Changing a nanobody against a bacterial NIPSNAP family protein

The target is a bacterial NIPSNAP family containing protein, possibly a single domain of it: MFLELRQYTTNPGQRDNWVQFMEETIIPFQVSKGMVIVGSFRGERERPDATQDENQYVWIRRFESESERERLYKAVYQSDEWVNNIAPRIPAMLDRDKIVVTRIEPTAASVIH

The binder starts as this nanobody, numbered sequentially like the target: QVQLQESGGGLVQAGGSLRLSCAASGTLNSLEMMGWYRQAPGKQREWVAGITSAGNTFYADFVKGRFTISRDNAKNTVFLQMNSLKPEDTAVYYCNRQSARIDDTDDPWGKGTQVTVSS

All structures and outcomes here are computed, not measured, with each effect judged by comparing predicted interfaces.

What happens with N56→D in the binder's CDR2, where the asparagine only grazes the target's N84? The modelled interface deteriorates. D56 has no steady contact, and although CDR3 makes new ones, the binder's L31 and M33 lose their packing on the target's Q78 and P91. A negative charge with no partner may be a poor fit here.

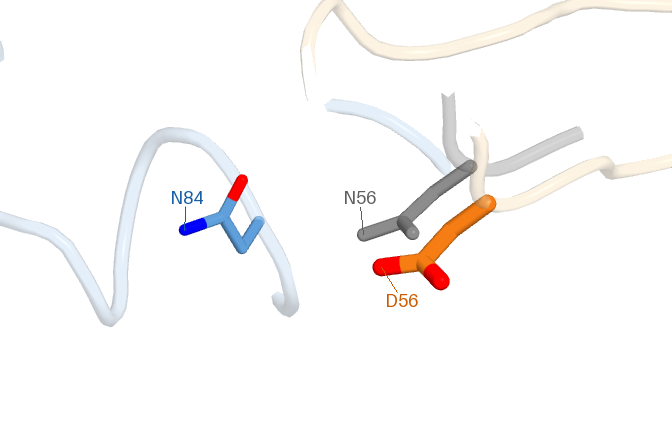
N56→D beside the target's N84, with the old side chain gray, the new one orange and target residues blue. Dashes in these pictures mark polar contacts in a single prediction; the description keeps to bonds found in a majority of the models.

Can the binder take F58→L, replacing a CDR2 ring that rests on the target's helical P88? This variant's modelled interface deteriorates. Leucine still reaches P88, but the binder's L31 loses the target's Q78. Aromatic rings stack well against proline, and a smaller, branched side chain may cover it less effectively.

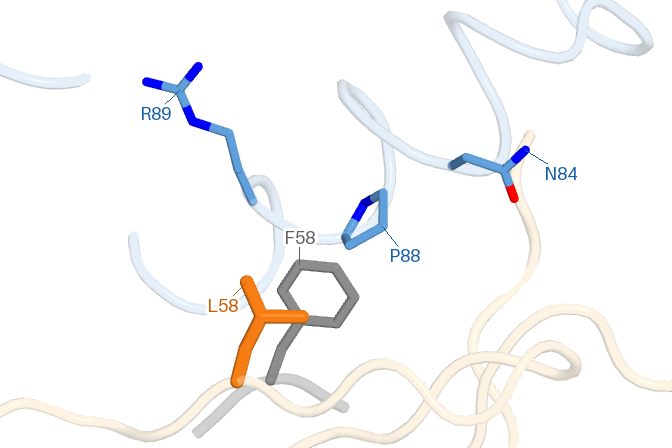
F58→L with the target's N84, P88 and R89.

What about A54→G together with F58→S, both in CDR2? The alanine lightly touches the target's N84, and the phenylalanine lies on its P88. The modelled interface deteriorates sharply, and the binder can no longer be placed with confidence. Serine offers little surface to a proline and glycine may loosen the loop, but their effects cannot be separated.

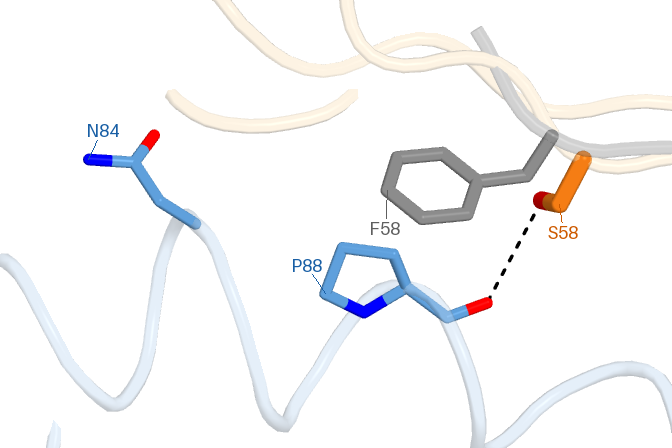
F58→S with the target's N84 and P88.

How does the binder fare with M33→Y in CDR1 and D103→Q in CDR3? M33 packs against the target's P88 and P91, while D103 forms a salt bridge with R6 on a target strand. The pair makes the modelled interface deteriorate. Y33 keeps both prolines, and Q103 hydrogen-bonds to R6 and touches the target's V101. Losing the charge pair could be the cost, as could crowding by the tyrosine.

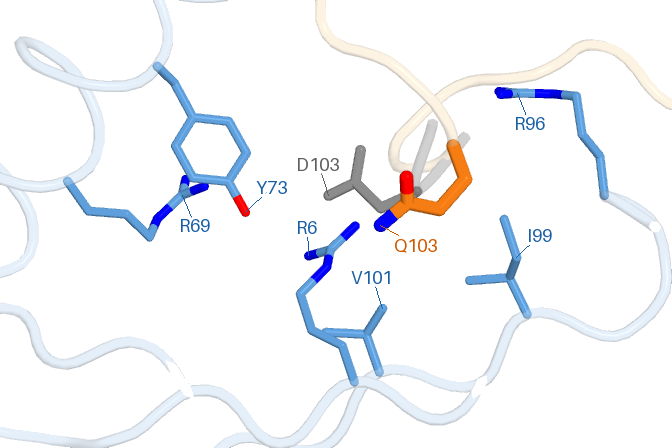
D103→Q among target residues including R6, I99 and V101.

What does F58→M do, putting a flexible chain in place of the binder's ring on the target's P88? A large deterioration of the modelled interface follows. M58 touches the target's P88 and R89, while the binder's M33 trades the target's P91 for A87. The packing over the helix may shift in this parent sequence, though the contacts do not explain so large a drop.

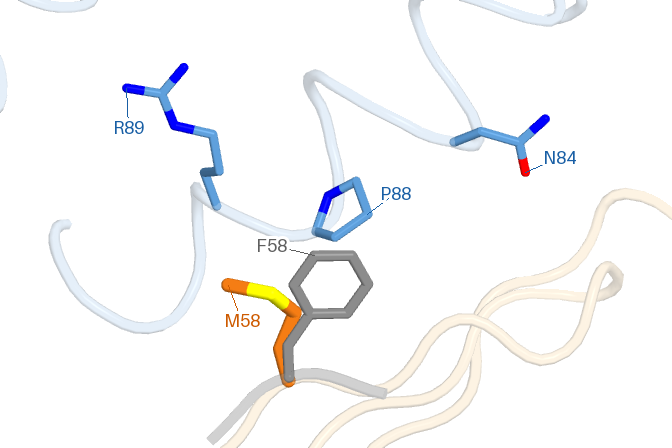
F58→M with the target's N84, P88 and R89.

Suppose the binder takes S53→F in CDR2 and I102→F in CDR3? S53 has no steady contact, and I102 packs against the target's Y8 and I90. The modelled interface improves, and this variant becomes the parent sequence. F53 makes no steady contact either, while F102 lies against the target's I90 and I99. A larger nonpolar side chain filling the space by these isoleucines is a plausible reason, but neither change is tested alone.

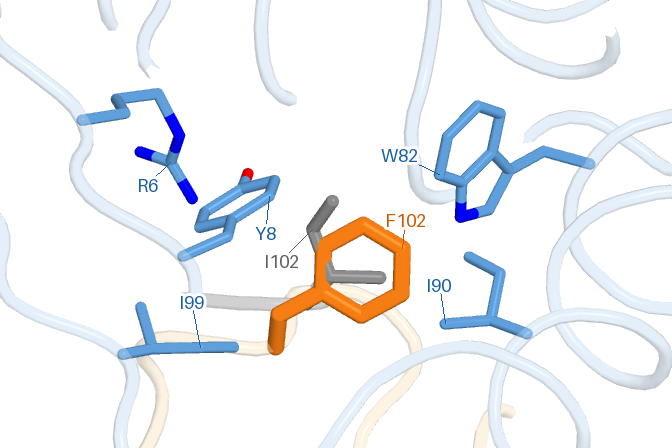
I102→F among target residues including Y8, I90 and I99.

What follows from A54→E, where the binder's alanine just brushes the target's N84? The modelled interface deteriorates greatly, leaving no reliable placement of the binder. The long, charged side chain may be hard to accommodate, but there are no trustworthy contacts to confirm this.

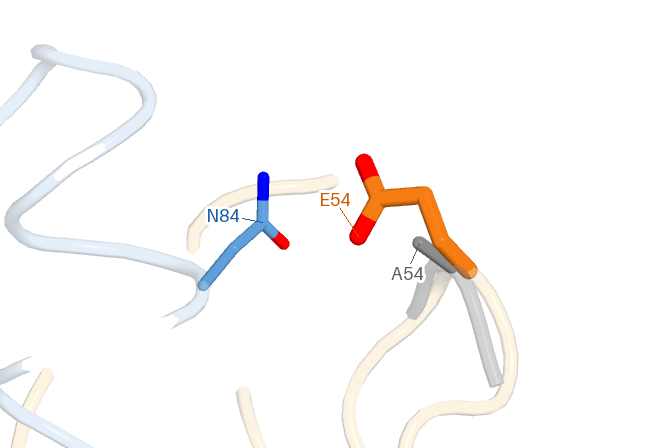
A54→E near the target's N84, with the variant laid onto the parent's pose.

What if CDR3 receives R97→E and F102→H? The binder's R97 has a backbone hydrogen bond with the target's R96, and F102 sits against the target's I90 and I99. Here the modelled interface deteriorates severely, and the binding pose becomes uncertain. Histidine is rather polar for a site between isoleucines, and the charge reversal may disturb the loop. Either could be responsible.

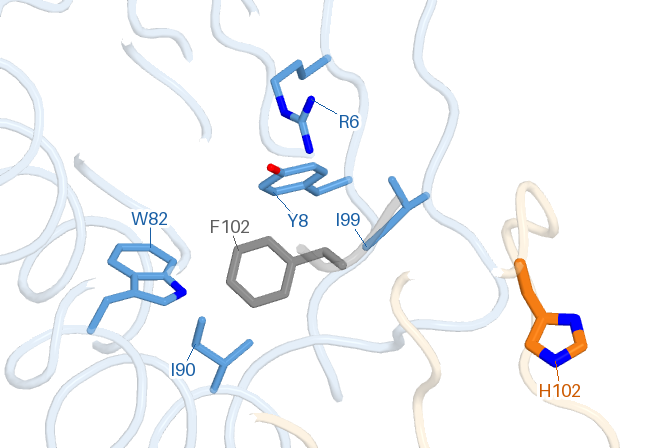
F102→H, laid onto the parent's pose, near target residues including I90 and I99.

Does R101→Y in CDR3 make a difference? The arginine packs on the target's Y73 and Y77 and lies near the like charge of its R69. The modelled interface stays about the same, so the parent sequence stands. Y101 keeps both tyrosine contacts and hydrogen-bonds to the target's Q78. Removing the like charge and adding a bond are evidently not enough here.

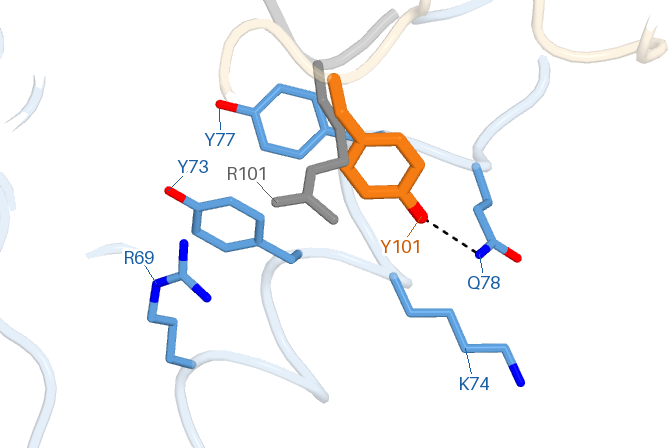
R101→Y with target residues including R69, Y73, Y77 and Q78.

How about N56→Y, at the binder asparagine that scarcely meets the target's N84? With this change the modelled interface improves, and Y56 is carried forward. The ring packs against N84, and the binder's T52 gains a hydrogen bond to the same residue. A larger, uncharged side chain probably covers this spot on the helix and helps settle CDR2.

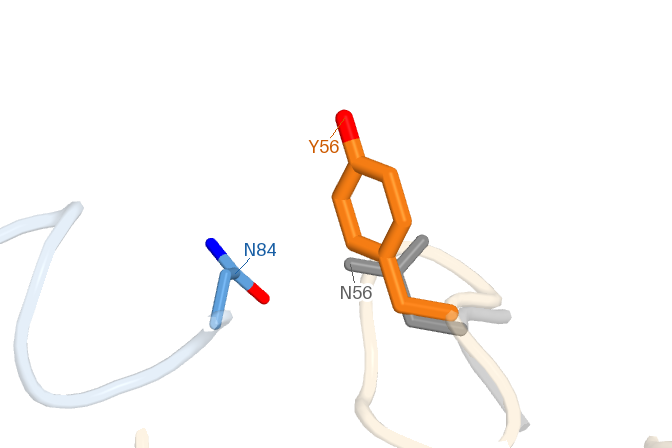
N56→Y beside the target's N84.

What comes of S30→G in CDR1 with A54→T in CDR2? The old residues only skim the target, at V83 and N84 respectively. The result is a steep deterioration of the modelled interface. G30 has no steady contact. T54 hydrogen-bonds to N84, but the binder's T52 loses its own bond there, and F58 loses a contact it has in the parent with the target's R89. Threonine may upset the arrangement of CDR2, although the glycine could also contribute.

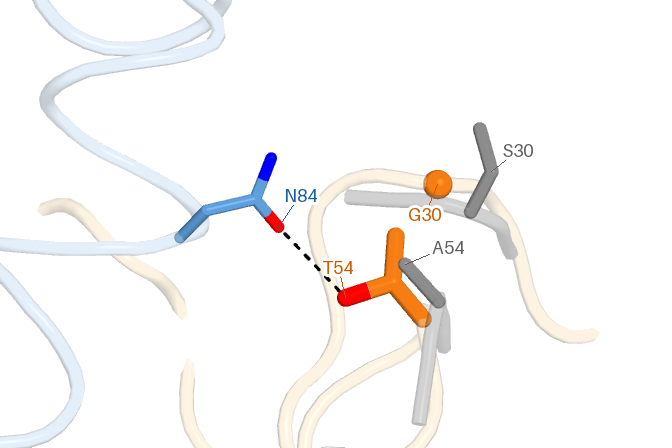
A54→T and S30→G, with the target's N84.

Can lysine stand in for the binder's ring in F58→K? In this parent sequence F58 packs on the target's P88 and R89. The modelled interface deteriorates. K58 keeps only P88, and a positive charge near R89 is probably unwelcome. New packing by the binder's Y37 and D103 does not make up the difference.

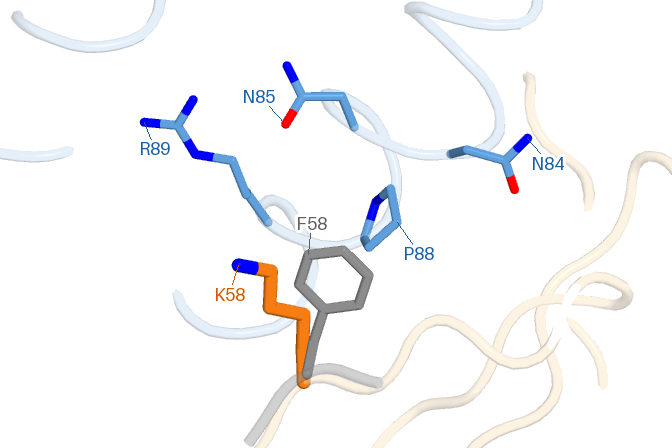
F58→K with the target's N84, N85, P88 and R89.

What is the effect of Y56→L in CDR2 plus T105→N in CDR3? Y56 lies against the target's N84, and T105 has no steady partner. Little changes in the modelled interface, and neither change is kept. L56 still packs on N84, while N105 grazes the target's R96. This suggests that position 56 needs enough bulk to reach N84, but not necessarily a ring.

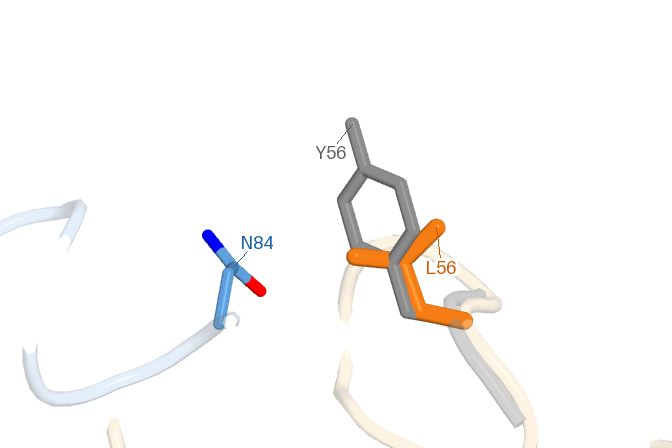
Y56→L beside the target's N84.

Where does A54→D lead, given the binder alanine's faint contact with the target's N84? The modelled interface holds about level, and alanine stays. D54 packs on N84 and hydrogen-bonds to it, but also comes near the target's negatively charged D80, so gain and cost may cancel. Aspartate's shorter chain could explain why it fares differently from glutamate, although the parent has also gained Y56 since then.

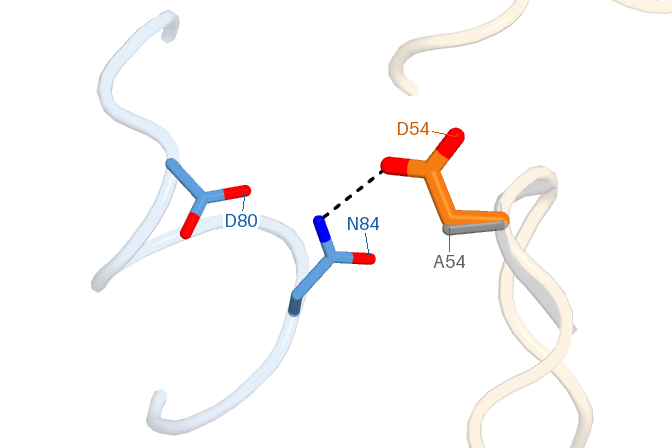
A54→D with the target's D80 and N84.

What do R101→S and D107→Y, both in CDR3, do together? R101 rests on the target's Y73 and Y77, close to its R69, and D107 has no steady contact. The modelled interface improves, making this the new parent sequence. S101 keeps both tyrosines without the like charge, and Y107 lightly touches the target's R96. That arginine also gains hydrogen bonds from the binder's Y37 and Q98, with packing from Y37. The closer hold on R96 may be the reason, since removing the charge with R101→Y made little difference, but neither change can be credited alone.

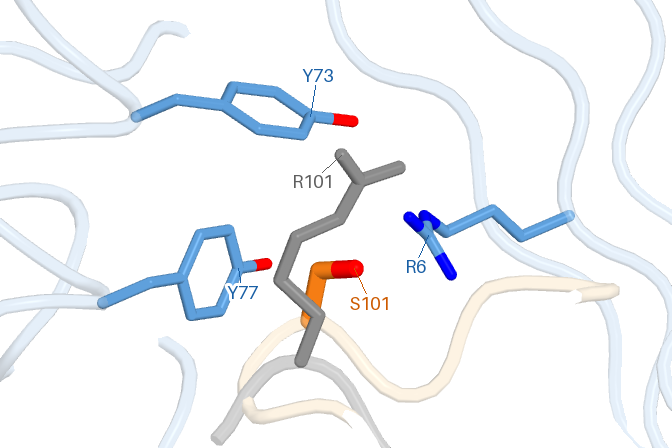
R101→S with the target's R6, Y73 and Y77.

Does Y56→F matter, taking the hydroxyl off the binder ring that covers the target's N84? It leaves the modelled interface essentially unchanged, and tyrosine is retained. F56 packs on N84 too, so the hydroxyl seems to add little.

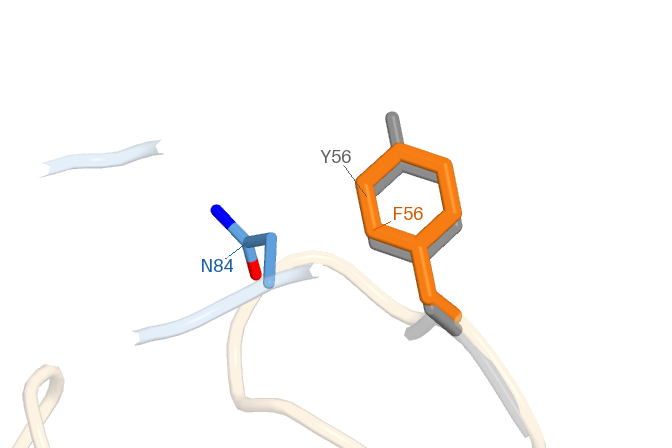
Y56→F beside the target's N84.

What happens when Y56→T is paired with S101→I? The binder's Y56 covers the target's N84, and its S101 touches the target's Y73 and Y77. This time the modelled interface deteriorates. T56 makes no steady contact, and the binder's T52 loses its bond to N84. I101 keeps both tyrosines, but the binder's Q98 and A100 lose contacts with the target's R96 and Y77 respectively. Threonine may be too short, and branched isoleucine may nudge CDR3 aside; their shares are unknown.

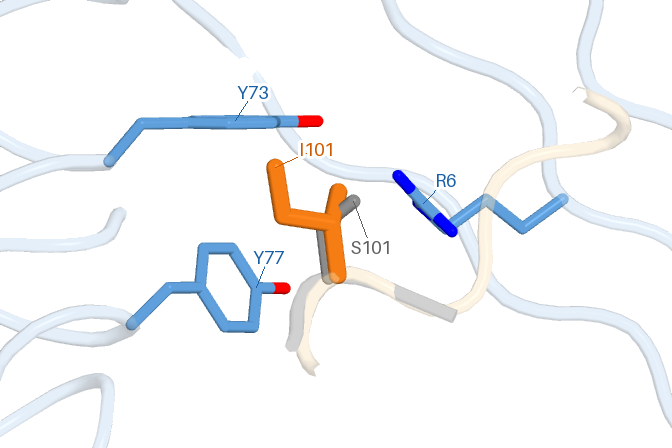
S101→I with the target's R6, Y73 and Y77.

How does F58→M fare in the present parent, where the binder's ring packs on the target's P88 and R89? The modelled interface is about as good as before, and F58 stays. M58 keeps both contacts, while the binder's M33 adds the target's A87 and this time holds on to P91. The framework's Q44 also gains a hydrogen bond to the target's K98. The same change was very costly in the starting design, so the changes kept since then may make the binder less dependent on this ring.

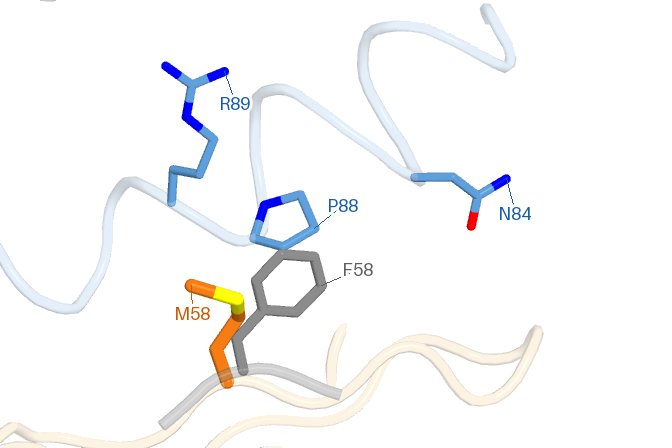
F58→M against the target's P88 and R89, with N84 nearby.

The best design overall carries S53→F, N56→Y, R101→S, I102→F and D107→Y. Its modelled interface is greatly improved over the start and is predicted with confidence. Its sequence is: QVQLQESGGGLVQAGGSLRLSCAASGTLNSLEMMGWYRQAPGKQREWVAGITFAGYTFYADFVKGRFTISRDNAKNTVFLQMNSLKPEDTAVYYCNRQSASFDDTDYPWGKGTQVTVSS

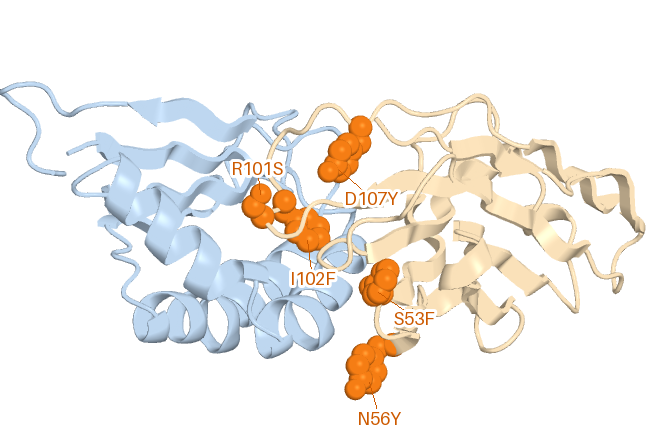
The final complex, with the target pale blue, the binder pale orange and side chains that differ from the start as orange spheres.

The predictions favor nonpolar cover for the target's helical stretch from P88 to A92, supplied by the binder's M33, W47 and F58. Phenylalanine is the most dependable residue at 58, with methionine matching it only in the later parent. Beside this patch, the target's N84 favors a bulky, uncharged side chain at binder position 56, such as tyrosine, phenylalanine or leucine, along with a hydrogen bond from T52.

In CDR3, the favored design sets a large nonpolar ring at 102 against the target's A87, I90, P91 and I99. A small serine at 101 suffices against the target's Y73 and Y77, and the backbone of A100 bonds to the target's W82. The target's loop takes polar partners: its R96 bonds to the binder's Y37, Q98 and R97 backbone, while its D97 pairs with the framework's R45 and W109.

The predictions argue against aspartate at binder position 56, leucine or lysine at 58, and glutamate at 54, where alanine is the safe choice and aspartate is tolerated. Glycine or threonine at 54, threonine at 56, serine at 58, histidine at 102 and the loss of the charges of R97 or D103 also call for caution, though each was seen only alongside another change.